# Shaping a nanobody against a PTS EIIA protein

A single methionine sits in a loop running through the binding site on the target, a PTS EIIA type-2 domain-containing protein from Lactobacillus. Every structure and every effect on binding described here is computed, not measured.

Target sequence: MKIDERFEKISYTNQSNLIDQISDLIMKKEPRLSKKAILQDIDVRNKLGEGLMSSTVLSMHIQDKLVQHDMVLYINLNRSFSYSSMTLHQKFNINKLVIIVVNPEHQLDHLSKLEDFIEN

Starting nanobody: QVQLQESGGGLVQAGGSLRLSCTTSGFSMSMYVMSWFRQAPGEEREFVGAISSISDIIYYADSVKGRFTISRDNAKNTFYLQMNSLKTEDTAVYYCAAAIAFSTDPAAYDYWGQGTQVTVSS

Predicted structure:
């Protein structure tokens, strides 16, 4: 299955507003998902670990059987926020997000733009 | 089909060194946090260390800090564990694993290799 890789820019103000903006972007492409379901999917995945992909890039993983077209959002933030890692006991300044939205019955496809996104 | 395959295990004297490799296929390794776990007979799988997608975060279990080094080569789909100053308590089956989230909990890992035996003799 081909995954849809998209680039977005988000104006960061606070965590709650960030999650609202991300949910809205997802719901435009996956109208069967509610905001409540998206938040629950994020919480389920966060219980398994932290989404640190690098020292400046954080991922959020939404796995939901209602997803019809797997996608990844590569998000640039207009300003960094501080993320406190419980596992590493360090703070990281996050300026990019990778939002992965997939049906759990699908194998995750190759993310051809991920490495360049993380590094630049 | 996602596959992870460890190699490089074997028998080594205490104080010696081994280098383990994990080759991957069927996914983009650059998307994943890669980790080594180990399991001694009768024990649960134990976290050894993890490395972020671009190698800018590397974290080790206290029991191996200073003796083990983790690295990755995303272009070659290969992930490594250099083990130095080996002790008999390092004897275990070593597993490579992949997850999109940084974790020391085996339950967080989506893909696993079949393991390679490391035996450290006194």
């Amino acid at each position: 299955m081909k995954i849809d890789e998209r680039f977005e820019k988000i104006s960061y103000t606070n965590q709650s507003n960030l999650i609202d903006q991300i949910s809205d972007l997802i719901m435009k492409k996956e109208p069967r998902l509610s905001k409540k379901a998206i938040l629950q999917d994020i919480d389920v995945r966060n219980k398994l670990g932290e989404g640190l992909m690098s020292s400046t890039v954080l991922s959020m993983h939404i796995q939901d059987k209602l997803v019809q077209h797997d996608m990844v959002l590569y998000i640039n933030l207009n300003r960094s926020f501080s993320y406190s890692s419980m596992t590493l006991h360090q703070k990281f300044n996050i300026n990019k997000l990778v939002i992965i939205v997939v049906n759990p019955e699908h194998q995750l496809d190759h993310l051809s733009k991920l490495e360049d996104f993380i590094e630049n | 089909q996602v596959q992870l395959q460890e190699s490089g295990g074997g028998l080594v004297q205490a104080g010696g060194s081994l280098r383990l490799s994990c080759t991957t296929s069927g996914f983009s390794m650059s998307m994943y946090v890669m980790s080594w776990f180990r399991q001694a007979p009768g024990e649960e799988r134990e976290f050894v260390g993890a490395i972020s997608s671009i190698s800018d975060i590397i974290y080790y279990a206290d029991s191996v800090k200073g003796r083990f080094t983790i690295s990755r080569d995303n272009a070659k789909n290969t992930f490594y564990l250099q083990m130095n100053s080996l002790k008999t308590e390092d004897t275990a089956v070593y597993y490579c694993a992949a997850a999109i989230a940084f974790s020391t909990d085996p339950a967080a890992y989506d893909y696993w290799g079949q393991g390679t035996q490391v035996t450290v003799s006194s």

Numbering runs sequentially along each chain and follows no antibody scheme. At the start, the methionine, target M53, shares a backbone hydrogen bond with binder S53 in CDR2. CDR1 meets the helix carrying target L114 and E115, while CDR3 lies along target L48 to E50.

## 1. Binder positions 52, 102 and 108

Q: What follows from S to F at position 52, F to L at 102 and A to F at 108?

A: A large loss is predicted. Originally, binder S52 grazes target M53 and S54, F102 bonds to the backbone of target E50, and A108 touches target L48. The variant has no reliable placement. The new rings may crowd the interface, but no single substitution can be blamed.

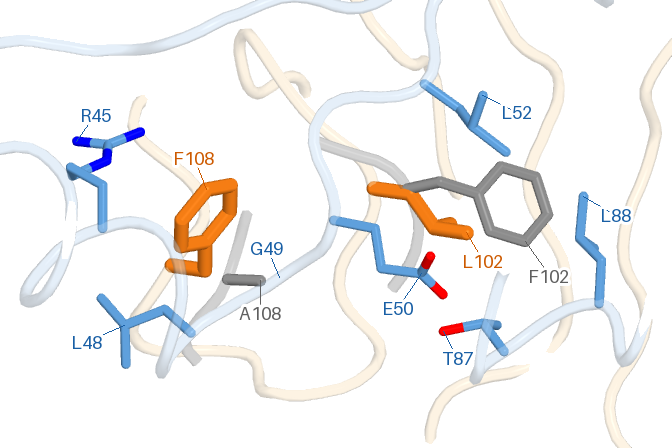
F to L at 102 and A to F at 108, with old side chains gray, new ones orange, and target residues including L48, E50 and L88 blue. The close-ups each come from a single predicted structure, whose polar contacts are dashed; the text counts only contacts that most of the models share.

## 2. Binder positions 30, 101 and 102

Q: What about S to R at position 30, A to K at 101 and F to S at 102?

A: These are expected to hurt. The original residues rest against target E115, G49 and L88, respectively. Adding two long, charged side chains while removing a ring could spoil that fit, though the new arrangement is too uncertain to tell.

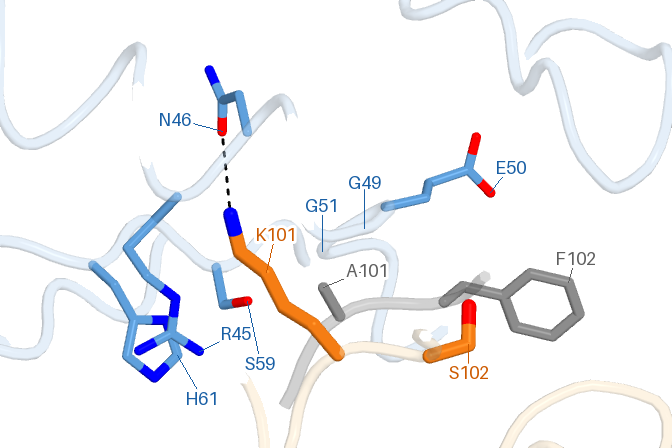
A to K at 101 and F to S at 102, near target G49, E50 and G51.

## 3. Binder positions 100, 102 and 105

Q: How does CDR3 take I to L at position 100, F to L at 102 and D to N at 105?

A: The trio is predicted to boost binding and becomes the best design so far. Binder residue 100 leaves target H61 to brush a hydrophobic patch of target L52, M53, I100, L111 and L114. Binder L102 still touches target L88, but its backbone bond moves from target E50 to L52. Binder N105 just reaches target K47 and L48. CDR3 may be better seated, with the credit belonging to the set.

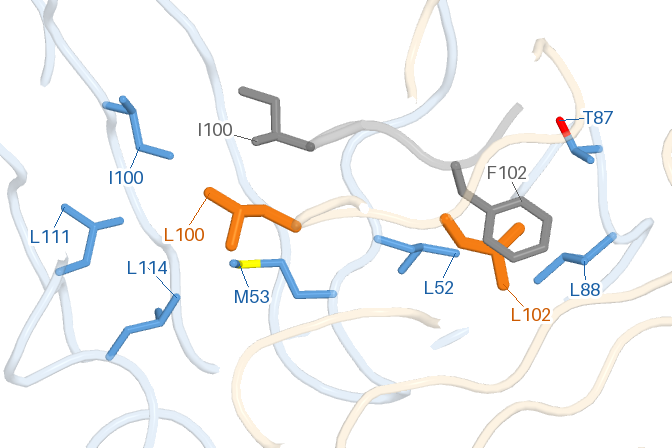
I to L at 100 and F to L at 102, among target L52, M53, L88 and L111.

## 4. Binder position 56

Q: What does D to F at position 56 do in CDR2?

A: It is predicted to destabilize the complex severely. Binder D56 lies against target S54 and hydrogen-bonds to both the backbone and side chain of target S55. A phenyl ring cannot supply those bonds, and it finds no lasting contact. The nanobody shifts, and its S28 and S30 lose their bonds to target E115.

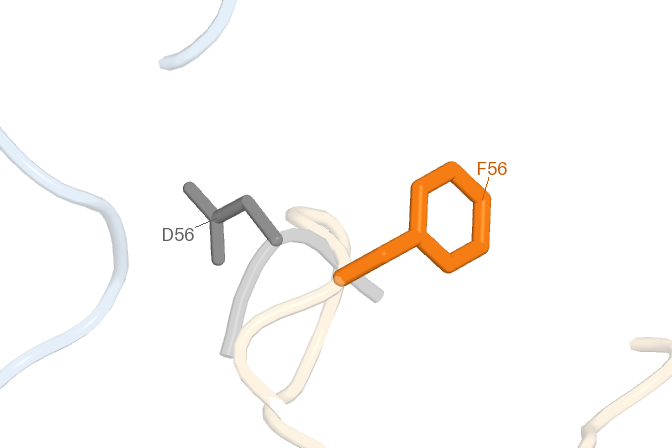
D to F at 56, with the old binder laid onto the new pose and no target residue close enough to draw.

## 5. Binder positions 31, 57 and 103

Q: How do M to Y at position 31, I to E at 57 and S to T at 103 fare?

A: They are predicted to be very damaging. Beforehand, binder M31 contacts target H110, L114 and E115, I57 nestles against target L88 and F92, and S103 bonds to the backbone of target L48. A charge beside hydrophobic residues is one plausible cause, but the variant gives no dependable structure to check.

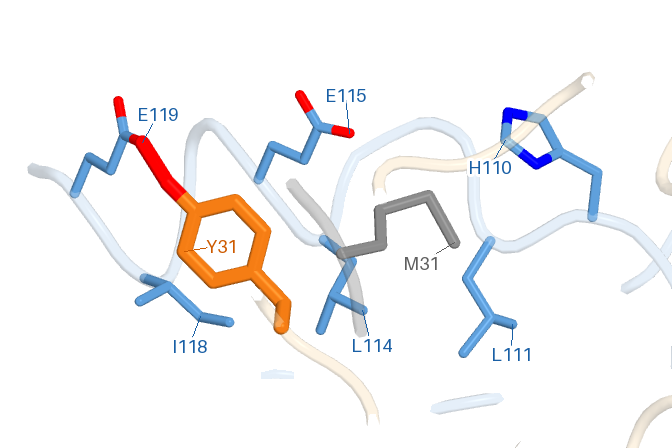
M to Y at 31, beside target H110, L114 and E115.

## 6. Binder position 57

Q: What is the effect of I to G at position 57 alone?

A: Binding is expected to fall sharply. Binder I57 spans target S54, S55, L88 and F92, and without it the nanobody cannot be placed with confidence. Glycine probably leaves this partly hydrophobic surface uncovered and loosens CDR2.

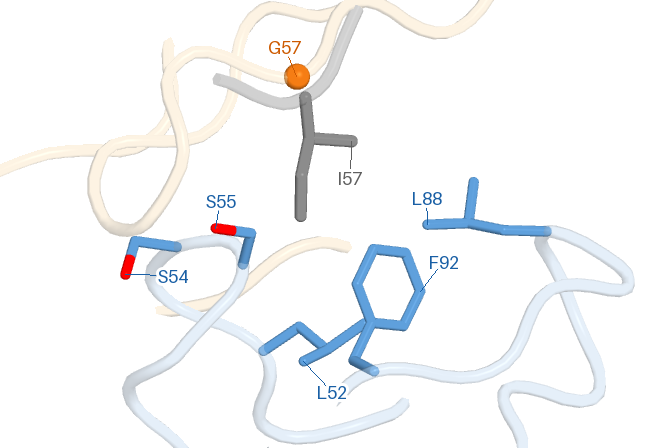
I to G at 57, with the variant laid onto the earlier pose near target L52, L88 and F92.

## 7. Binder position 31

Q: What happens with M to S at position 31 in CDR1?

A: This brings a predicted gain and is carried forward. Serine keeps the contact with target L114 and gives up packing against target H110 and E115. Meanwhile, binder I54 picks up target I118, and binder I57 picks up target L52. The smaller residue may let CDR2 settle more closely.

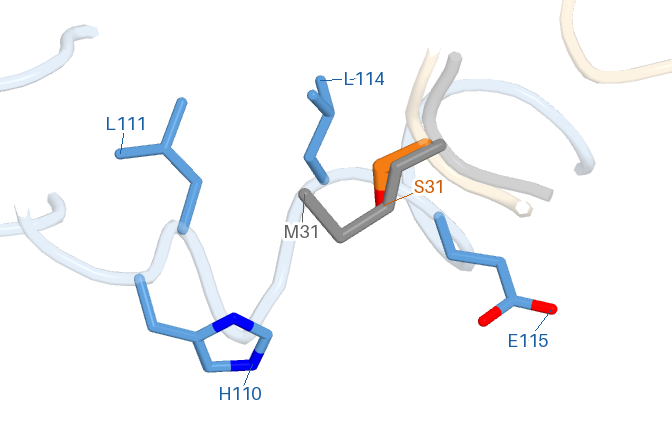
M to S at 31, facing target H110, L111, L114 and E115.

## 8. Binder positions 30 and 108

Q: What comes of S to G at position 30 with A to L at 108?

A: The pair is expected to help, and both join the best design so far. Where alanine meets only target L48, binder L108 covers target R45, L48 and G49. This broader packing may outweigh two lost hydrogen bonds, from binder S30 to target E115 and from binder S103 to the backbone of target L48. This design alone cannot divide the credit.

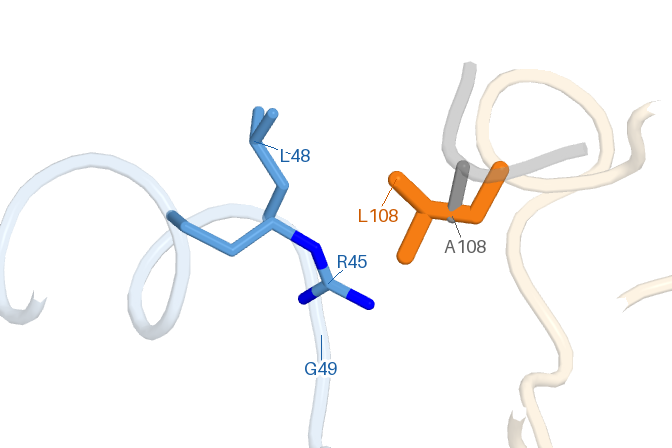
A to L at 108, against target R45, L48 and G49.

## 9. Binder position 30

Q: Does reverting G to S at position 30 matter?

A: It is predicted to be tolerated, with essentially no change, so glycine stays. Serine restores the hydrogen bond to target E115, which glycine only skims. Perhaps that bond merely replaces one to water. The result points to binder L108 as the source of the previous gain.

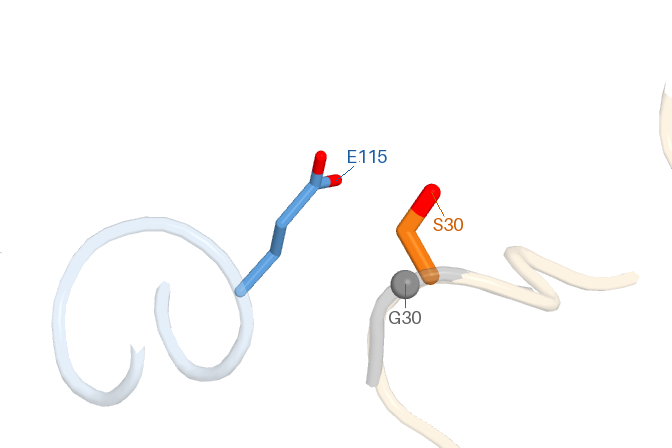
G to S at 30, next to target E115.

## 10. Binder positions 31 and 56

Q: What about S to T at position 31 and D to E at 56?

A: The predicted loss is large. Binder T31 still touches target L114 but lacks the bond that S31 now makes to the backbone of target E115. Binder E56 retains both bonds to target S55 yet loses contact with target S54. Either added carbon could disturb a close fit.

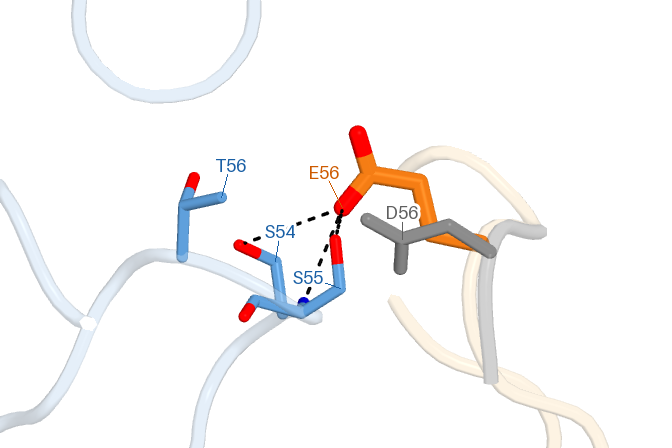
D to E at 56, beside target S54, S55 and T56.

## 11. Binder positions 105 and 108

Q: How do N to D at position 105 and L to E at 108 fare?

A: They are predicted to diminish binding greatly. In the best design so far, binder N105 bonds to the backbone of target L48, whereas aspartate has no stable partner. Binder E108 forms a salt bridge with target R45 but gives up leucine's packing. The bridge apparently cannot repay the combined losses.

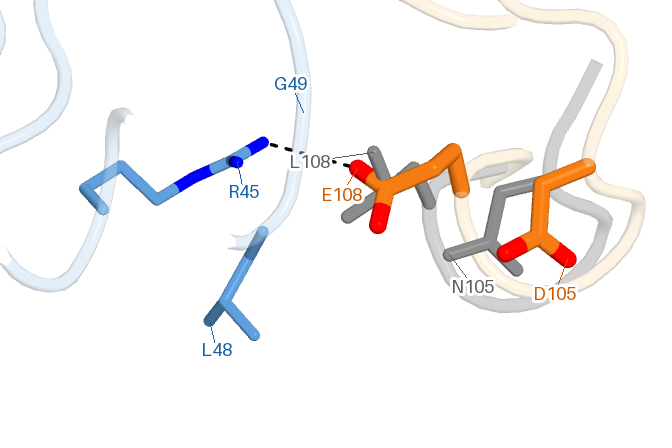
N to D at 105 and L to E at 108, near target R45, L48 and G49.

## 12. Binder position 33

Q: What does V to M at position 33 do in CDR1?

A: Its predicted effect is neutral, and valine stays. Valine lightly touches target M53, and methionine adds only a faint contact with target L52. Binder L102 gains packing with target L52, T87 and L88, while binder L108 loses target G49. These shifts may cancel out.

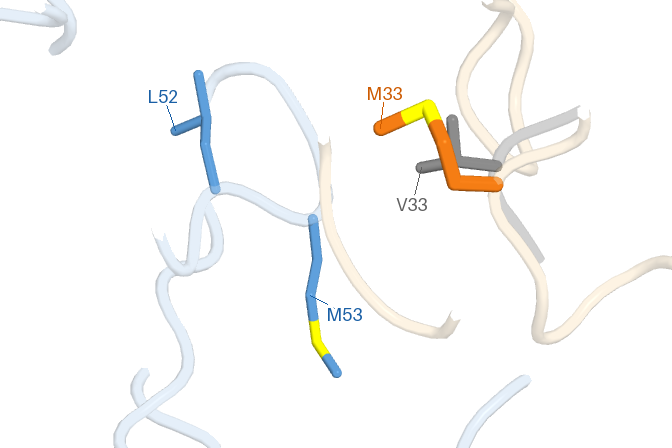
V to M at 33, near target L52 and M53.

## 13. Binder positions 30 and 105

Q: What follows from G to S at position 30 with N to D at 105?

A: The combination is expected to hurt badly. Serine again bonds to target E115, but binder D105 loses the bond to the backbone of target L48. Binder L108 also parts from target R45 and G49, and binder S28 from target E115. Since the serine is neutral alone, aspartate is the likely cause, perhaps because it cannot donate a hydrogen bond as asparagine does.

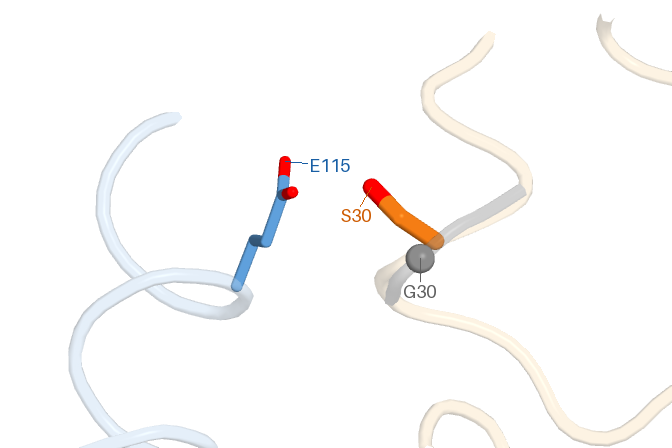
G to S at 30, with target E115.

## 14. Binder position 56

Q: What is the effect of D to S at position 56?

A: It is predicted to be highly damaging. Serine keeps both hydrogen bonds to target S55 but no longer fits snugly against target S54 and S55. The bonds alone seem insufficient, so aspartate's shape or charge probably matters too.

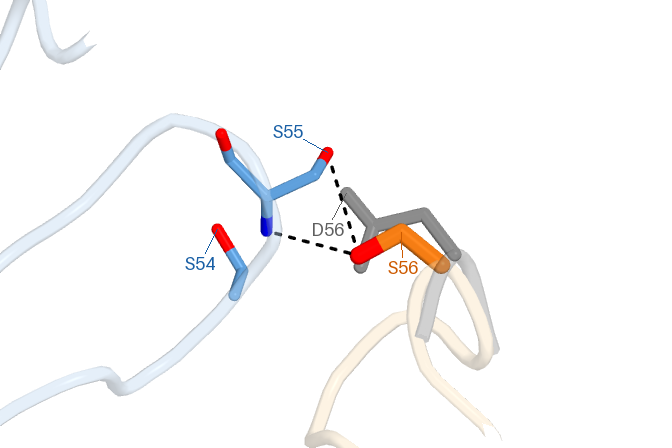
D to S at 56, beside target S54 and S55.

## 15. Binder positions 57, 100 and 104

Q: What comes of I to F at position 57, L to V at 100 and T to L at 104?

A: A steep loss is predicted. Binder F57 keeps most of isoleucine's partners but loses target F92. Binder V100 sits more firmly on target I100 while dropping leucine's other light contacts, and binder L104 presses on target T87. CDR2 even gains contacts elsewhere, so the contacts do not readily explain the result.

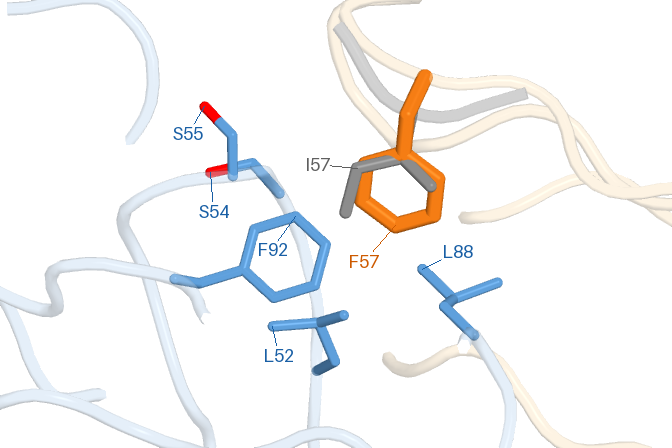
I to F at 57, among target L52, S54, S55, L88 and F92.

## What this target wants

The overall best is design 8, predicted to bind far better than the start and with a confidently modelled interface. It carries G30, S31, L100, L102, N105 and L108.

Final nanobody: QVQLQESGGGLVQAGGSLRLSCTTSGFSMGSYVMSWFRQAPGEEREFVGAISSISDIIYYADSVKGRFTISRDNAKNTFYLQMNSLKTEDTAVYYCAAALALSTNPALYDYWGQGTQVTVSS

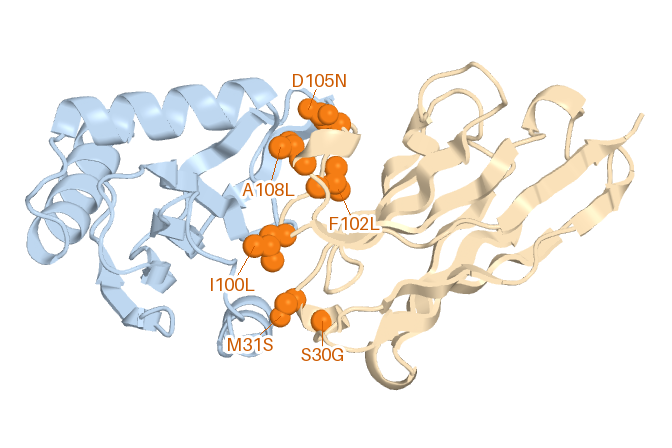
The final complex, with the target pale blue, the binder pale orange and side chains that differ from the start as orange spheres.

In CDR2, the predictions favor aspartate at 56 against target S54 and S55, and isoleucine at 57 across target L52, L88 and F92. In CDR3, they favor a neutral amide at 105 for the backbone of target L48, and leucine at 108 over target R45, L48 and G49. Leucines at binder positions 100 and 102, the latter pairing backbones with target L52, are supported only as part of a group. In CDR1, a small serine at 31 suits the target helix, while positions 30 and 33 allow some latitude.

The predictions argue against replacing binder D56, stripping the side chain from binder I57 or putting an acid at 105. They also suggest that an added hydrogen bond or salt bridge is no guarantee of a gain.